Binder design against beta-phosphoglucomutase

The target is beta-phosphoglucomutase from Spironucleus salmonicida: MQPAIRDIPCFIFDFDGTIFDSDEALIKHDTMFLSNYGTFTFDRRQHRDQICGFTALDYMHFLKRELQLEPPVEALYEEFTRAALAIYNDCTVIHGALNLLTTLKALGKRVGIATANSADAVNQFLSSNTQFSNLVDVVVSCEEVEVCKPNPEVYIRCAQKLGYDISCCVILEDSLVGLRGARASGAKVYGVLAEPDYQRQQLCDWWGYDLTQVLD

The starting minibinder is: SKLTPAEQRARNLINRGEIQEALGLYRPLLAYFRKKLADSKGTDPHDAFYEREIAKIARIVAVLEAAEQ

In silico complex, binder last:
Amino acid sequence: MQPAIRDIPCFIFDFDGTIFDSDEALIKHDTMFLSNYGTFTFDRRQHRDQICGFTALDYMHFLKRELQLEPPVEALYEEFTRAALAIYNDCTVIHGALNLLTTLKALGKRVGIATANSADAVNQFLSSNTQFSNLVDVVVSCEEVEVCKPNPEVYIRCAQKLGYDISCCVILEDSLVGLRGARASGAKVYGVLAEPDYQRQQLCDWWGYDLTQVLD
Amino acid sequence: SKLTPAEQRARNLINRGEIQEALGLYRPLLAYFRKKLADSKGTDPHDAFYEREIAKIARIVAVLEAAEQ
């Protein structure tokens, strides 16, 4: 059941898959990375079975072999990994993110981000995409907590920094791991479910395909 | 007592019996970043990145080497 949103003072967002469209960004990163080495028609989605579970190092060995890249794997790894923050430079967001955050600010709501990603990644996105400037009051990374998602600590810490008890908050999440943590926190939970499934739906108080349906 | 992602990675490799193969991949990478940091002499804007990669990779290597014993 959707809560009475006008009575909710505090909104806590996951980052990857909730505000930031991580899948689209990874494809863009591959394209940018590979452009340094030649012209390629490569799409990681066509290799999912092969690359499932790969580390960045495994992926560089794969790309070097698959595309016959000239540099040593170590140099490829450095460039790929160092450039990973650049994926946050472009505005690659889940549909409705800017409108929702802008509306919440206009309504005087407090906004935080609680992420399993690094604080550097979120800060890179915010500094590179100035239309989001001043729309996020607090960022908490799992780097700051003892146990990351599905432990609710990251959300509770975020609420505390915003000045609210977690029971007064809405958490917005997309992942099964994140939704489990959000449910365990005692907050109201909105699911960002582009391809909804029963398992994630049952963890949400309400959900939508993107962020356009949060305030409906 | 909690395993870092690097330590968990090394434990998974040990459980799969892939210690020597993994050391063959990580040792050259560790040497690569140690050289990059040493060559910078504190002047490279990426020194913090090199330090973080060294710490992560060195931990993976240390766990794998302990399991060889």

None of these binders has been made or tested, so every structure and every effect on binding is a prediction.

Would L25V + Y26->W + L29->V help? Take the swaps in turn: L25->V replaces a binder leucine resting on the target's H61, Y26->W a tyrosine against its L57, and L29->V a leucine touching its L57, E74 and Y77, all on the binder's second helix. The prediction is a large loss, with no reliable bound structure. Valine is shorter than leucine and less comfortable in a helix, while tryptophan needs extra room, but no single swap can be blamed. The starting design remains the template, the best design so far, on which the next step is built.

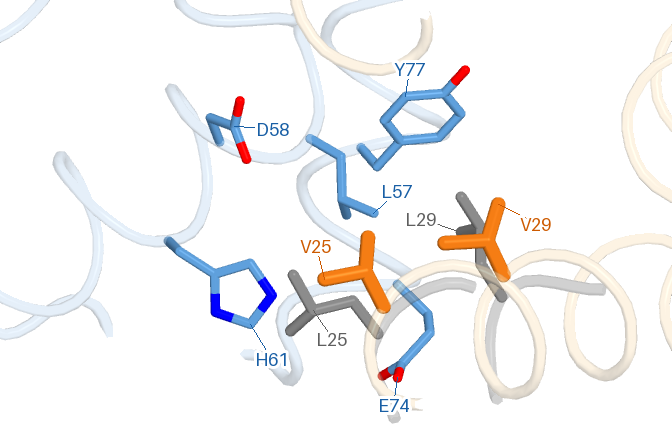
L29->V and L25->V overlaid near target L57, D58, H61, E74 and Y77, with old side chains gray, new ones orange and target residues blue. The close-ups each come from a single predicted structure, whose polar contacts are dashed; a bond that most other predictions lack is treated as absent in the text.

Does L25->K alone, replacing the leucine on the target's H61, make the association less stable? No, the modelled association becomes more stable. Lysine still lies against H61 and adds a salt bridge to the target's D58. Its hydrocarbon stem probably does the leucine's job while its charged tip reaches the acid. K25 enters the template.

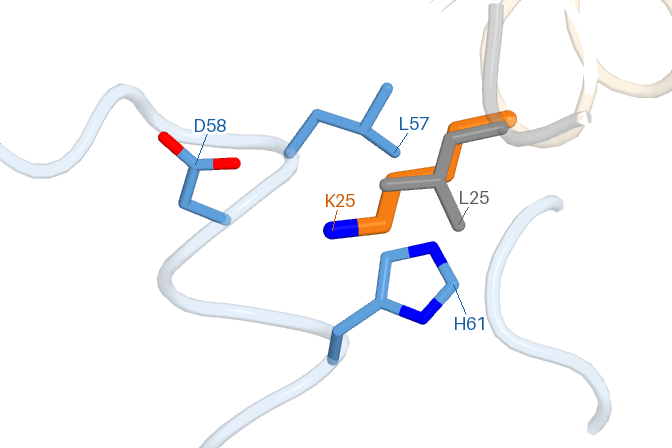
L25->K with target L57, D58 and H61.

Does Y32->F + F49->I bring about stronger binding? Y32 lies over the target's E74, A75 and E78 and hydrogen-bonds to E78, while F49, on the binder's third helix, rests on the target's T81 and R82. No, predicted binding weakens greatly. F32 keeps the packing but has no hydroxyl for the hydrogen bond, and I49 holds R82 but trades T81 for L85. Either change could be the costly one.

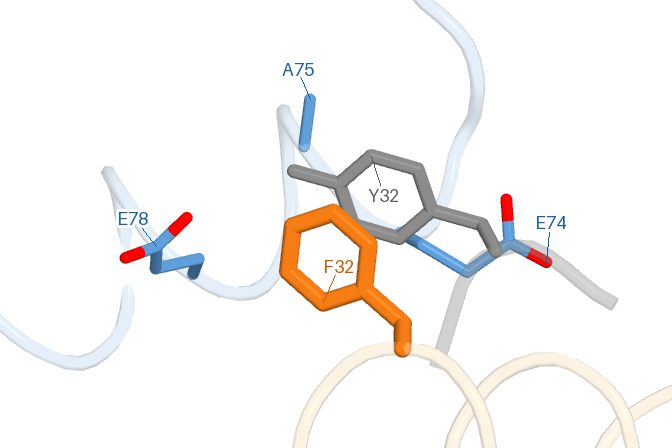
Y32->F with target E74, A75 and E78.

What verdict would you give L29->E, at the leucine nestled among the target's L57, E74 and Y77? Unfavourable: computed binding falls steeply, and no convincing complex emerges. The likely trouble is a negative charge pushed into a partly hydrophobic spot, right beside the target's own glutamate.

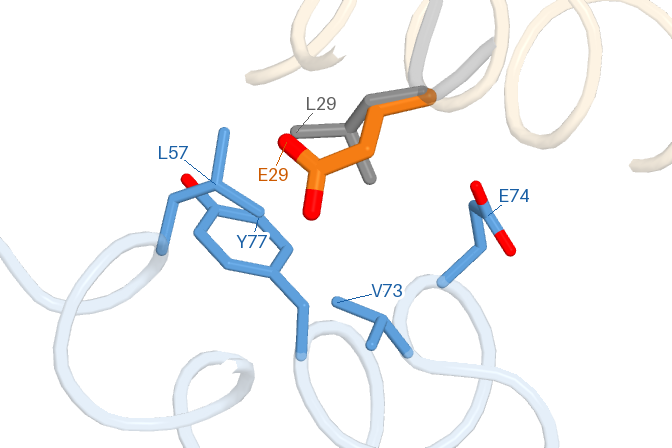
L29->E overlaid near target L57, V73, E74 and Y77.

Would Y32->D be a gain or a loss, given that the tyrosine covers the target's E74, A75 and E78 and bonds to E78? A heavy predicted loss, leaving the binder's placement uncertain. Aspartate is too small to cover that surface and cannot normally donate a hydrogen bond, and both target glutamates would presumably repel it.

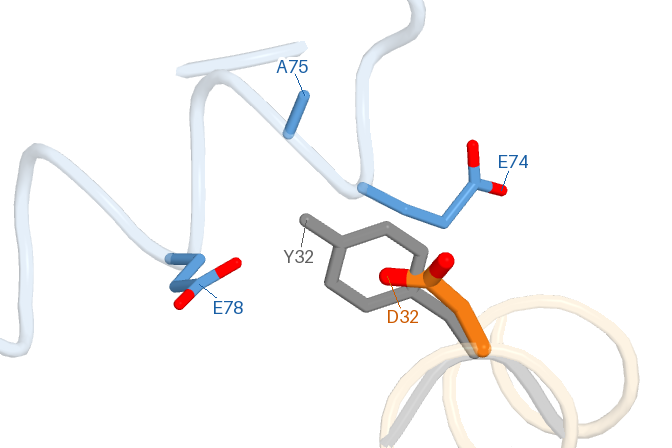
Y32->D overlaid near target E74, A75 and E78.

Does K2->Y + Y32->E + K36->R destabilize the complex? K2, in the binder's opening loop, touches the target's E146 and hydrogen-bonds to its backbone; Y32 bonds to the target's E78, and K36 forms a salt bridge with that same acid. Yes, the complex is predicted to be much less stable, with no dependable structure. Arginine preserves the charge at 36, so suspicion falls on another acid at 32, though the swaps are not separated.

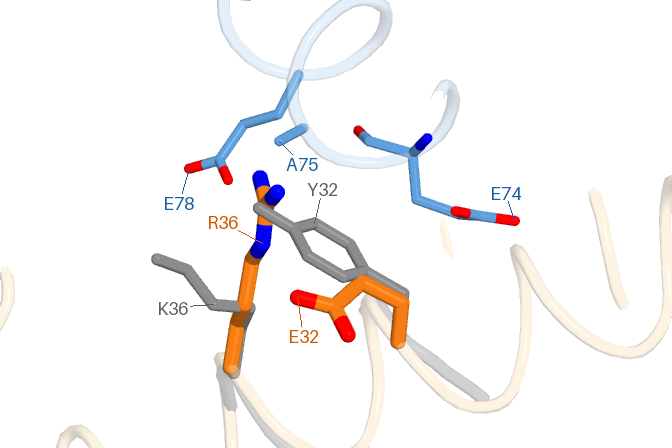
Y32->E and K36->R overlaid near target E74, A75 and E78.

Does K25->R strengthen binding beyond the lysine that touches the target's H61 and pairs with its D58? No, predicted binding about matches the template's. Arginine keeps both contacts and adds the target's L57, while binder K2 picks up the target's E144. But the arginine also comes near the target's positive R65, which may cancel the benefit. The template keeps its lysine.

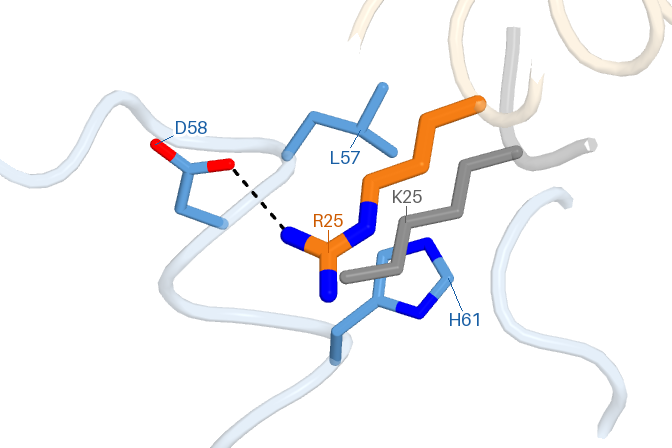
K25->R with target L57, D58 and H61.

How would you judge F33->Y, where the binder's ring presses on the target's Y77 and E78? Strongly unfavourable: expected binding drops, and the binder finds no trustworthy position. The only addition is a hydroxyl. We may infer that the site is too snug for it, or that it is buried without a partner.

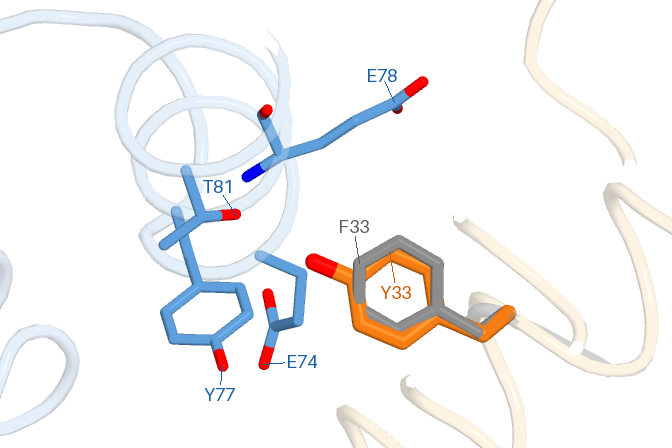
F33->Y overlaid near target E74, Y77, E78 and T81.

Is P28->N + F49->T + Y50->N a gain or a loss? P28 only grazes the target's E74, F49 sits against its T81 and R82, and Y50 hydrogen-bonds to its E78. A large loss is computed, without a credible complex. Small polar side chains probably cannot span the gaps the aromatic rings filled, although the proline swap may contribute too.

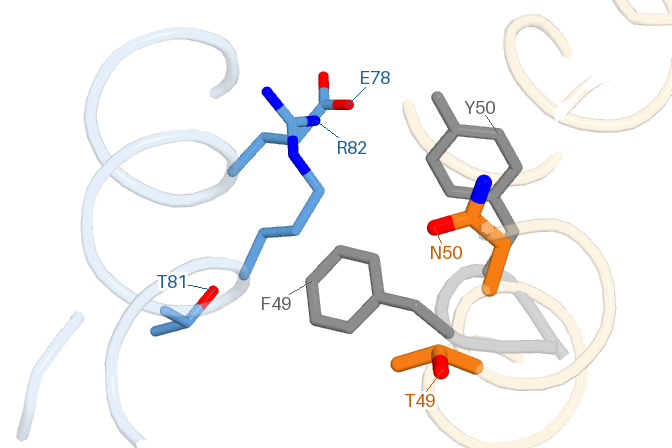
F49->T and Y50->N overlaid near target E78, T81 and R82.

Is the association less stable with R9->K + K25->A + F33->Y? R9, on the binder's first helix, leans on the target's T55; K25 meets its D58 and H61, and F33 its Y77 and E78. Yes, far less stable in the prediction, and how the two would meet is unclear. F33->Y has already done comparable damage alone, so we learn little about the other swaps, even though alanine cannot make a salt bridge.

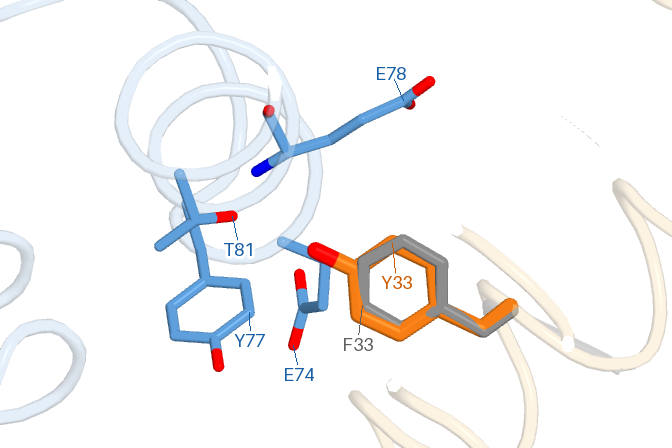
F33->Y overlaid near target E74, Y77, E78 and T81.

Does K25->T give stronger binding than the lysine reaching to the target's D58 and H61? No, modelled binding is much weaker, with no well-defined arrangement. Leucine, lysine and arginine all reach H61, so length seems to matter as well as charge. Threonine is short and neutral, and its branching suits a helix poorly.

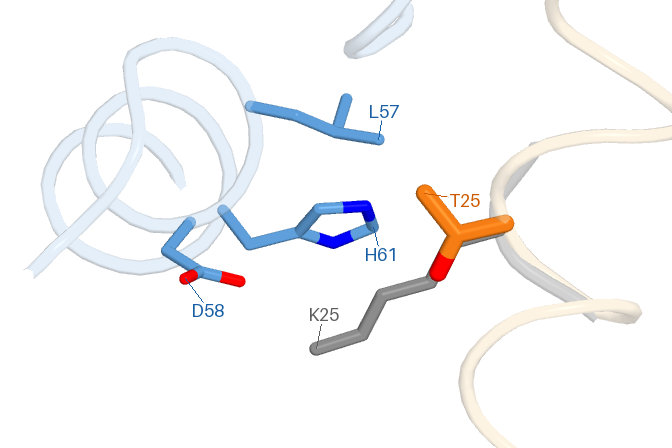
K25->T overlaid near target L57, D58 and H61.

What is your verdict on A22->R + V63->R, on the binder's second and third helices, where neither old residue has a lasting contact with the target? Favourable: predicted binding goes up. The binder shifts, and R22 hydrogen-bonds to the backbone of the target's V145 and E146. R63 lies against the target's E144 and bonds to its backbone, despite the like charge of R157 nearby, and K25 gains the target's L57. Long, positive hydrogen-bond donors plausibly suit this acidic stretch and its backbone carbonyls. The pair shares the credit, and both join the template.

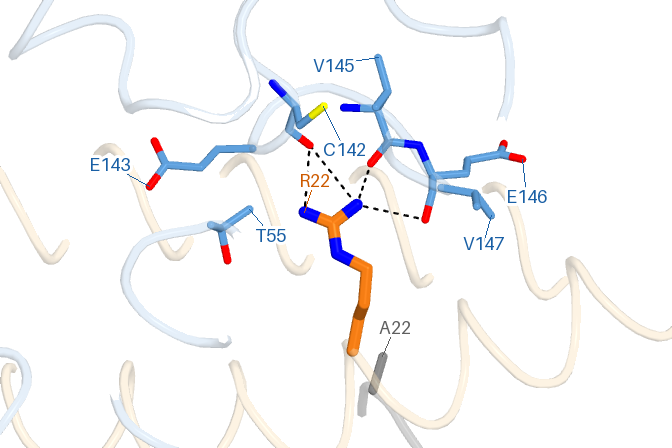
A22->R, with the old binder laid onto the new pose, near target T55, C142, E143, V145, E146 and V147.

Would E53->N + K56->H be a gain or a loss? Both third-helix residues hydrogen-bond to the target's Y77, and E53 also sits near its like-charged D120. Neither one, by the prediction. N53 sheds the charge but only brushes Y77, H56 turns to touch and bond with the target's E143, and binder E7 meets the target's Q160. The gains and losses seem to balance, and the template stands.

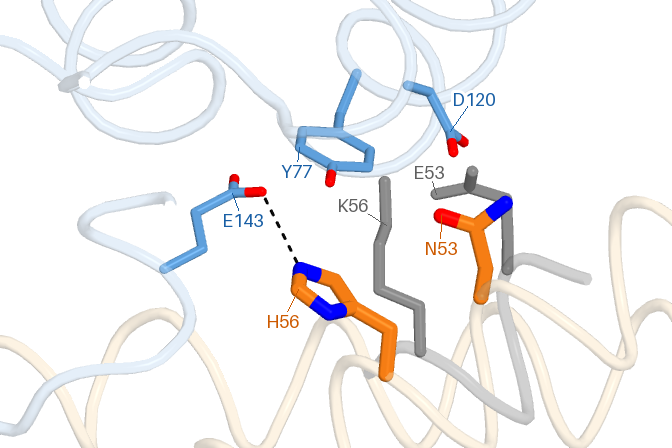
K56->H and E53->N with target Y77, D120 and E143.

Does E7->R + Y26->H + Y32->H loosen the association? E7, on the first helix, has no persistent partner; Y26 touches the target's L57, and Y32 covers its E74, A75 and E78, bonding to the last. No, the computed association becomes more stable. R7 lies along the target's E153 and I156, making a salt bridge to E153 and a hydrogen bond to Q160, though R157 is close. H26 keeps L57, and H32 keeps E74 and the bond to E78. Binder P28 also settles on E74, and R63 extends to the target's V145 and E143 backbone. The new arginine contacts are a tempting explanation, but no step isolates them. All three swaps go into the template.

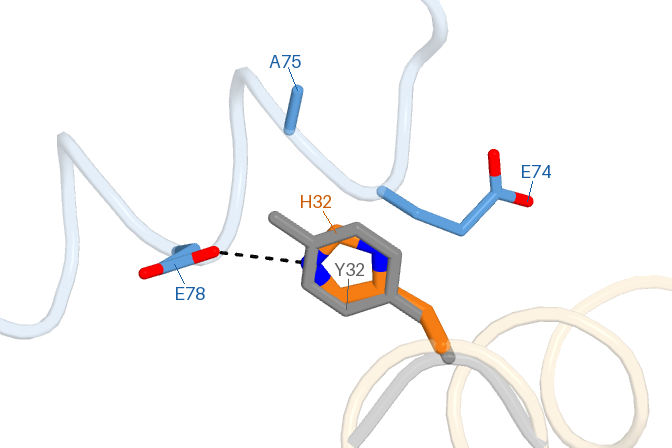
Y32->H with target E74, A75 and E78.

Does K56->N tighten binding, now that this lysine lies against the target's E143 and forms a salt bridge with it? No, expected binding is about level with the template's. Asparagine hydrogen-bonds to E143 instead, suggesting that a polar partner is enough here. K56 stays.

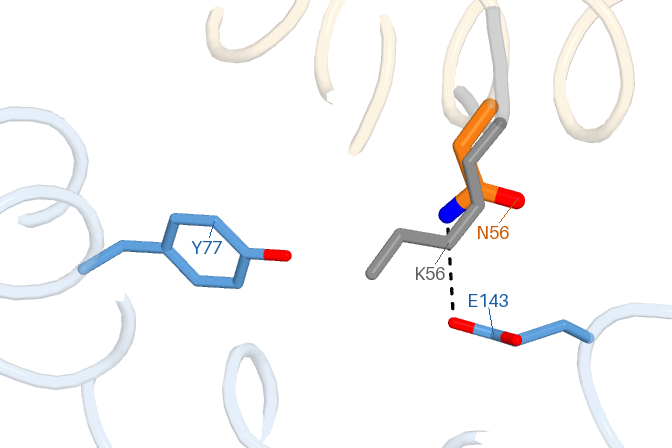
K56->N with target Y77 and E143.

How would you rate H26->S + H32->Q, where the first histidine rests on the target's L57 and the second touches its E74 and bonds to its E78? Unfavourable, with a steep predicted fall in binding. S26 hardly reaches L57, and Q32 keeps E74 but loses the hydrogen bond. The binder shifts: its K36 and Y50 now lean on the target's E78 and its E53 on Y77, but its A6 and R7 leave the target's I156, and the salt bridge to E153 breaks. The rings may help seat the whole binder, though we cannot say which matters more.

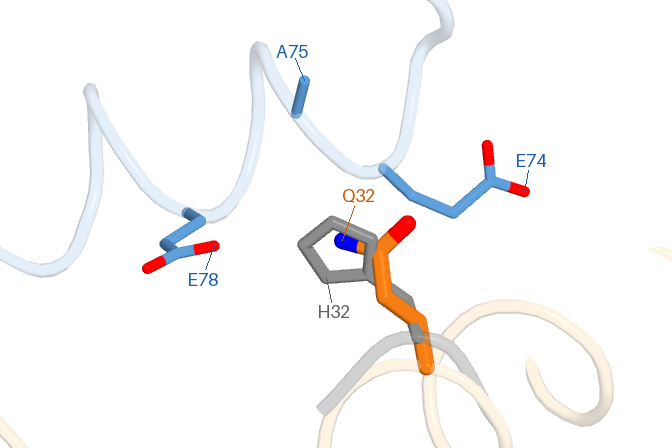
H32->Q with target E74, A75 and E78.

Is R22->H a gain or a loss, replacing the arginine that touches the target's E146 and bonds to the backbone there and at V145? A predicted loss. H22 makes no lasting contact, the binder moves, and again its A6 and R7 lose the target's I156, along with the salt bridge to E153. Histidine, like the original alanine, is apparently too short to reach the loop. Here one arginine is changed alone, so R22 does appear to matter in its own right.

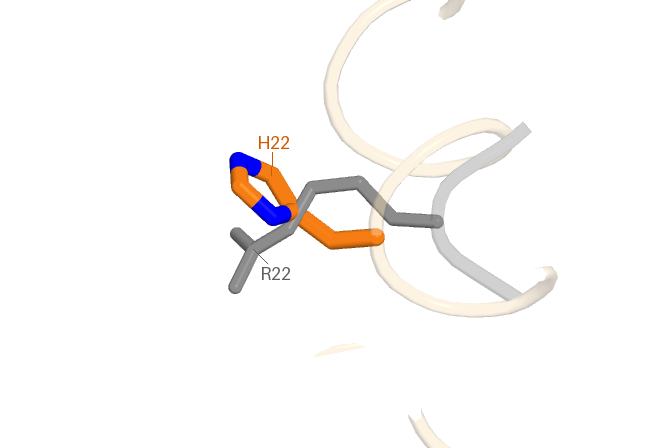
R22->H, with the old binder laid onto the new pose and no target residues drawn.

Does A6->Y + K25->T + F33->K make the complex less stable? A6 sits against the target's I156, K25 meets its L57, D58 and H61, and F33 lies on its Y77 and E78. Yes, predicted stability falls sharply, and no reliable structure is obtained. K25->T was very damaging alone on an earlier template. Crowding at 6 and a charge in place of the ring at 33 may add to that, but we cannot tell.

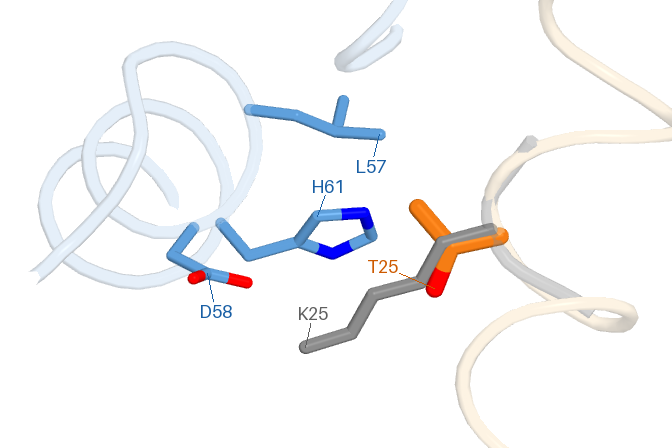
K25->T overlaid near target L57, D58 and H61.

The best design overall carries E7->R + A22->R + L25->K + Y26->H + Y32->H + V63->R. It is predicted to bind far better than the start, with a confidently modelled interface, and its sequence is: SKLTPARQRARNLINRGEIQERLGKHRPLLAHFRKKLADSKGTDPHDAFYEREIAKIARIVARLEAAEQ

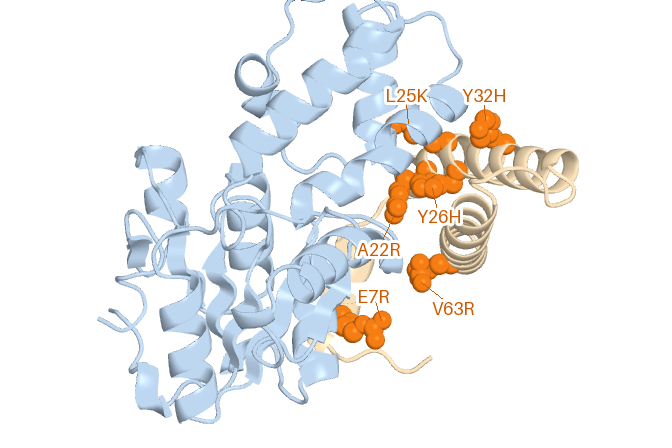
The final complex, with the target pale blue, the binder pale orange and side chains that differ from the start as orange spheres.

So what does this target want from a binder? Against the target's L57, Y77, T81 and neighbours, the predictions favor keeping binder L29 and F33, and probably F49 and a ring at 26. Around the target's E78 they favor a hydrogen-bonding ring at 32, tyrosine or histidine, with K36 and Y50 alongside. At the acidic edges they favor long, positive side chains: lysine or arginine at 25 for the target's D58, arginine at 22 for its V145 and E146 backbone, and, on evidence from combined swaps only, arginines at 63 and 7 for its E144 and E153. Binder positions 53 and 56 seem tolerant of other polar residues. The predictions argue against acids at 29 or 32, an added hydroxyl at 33, and shorter side chains at 22 or 25.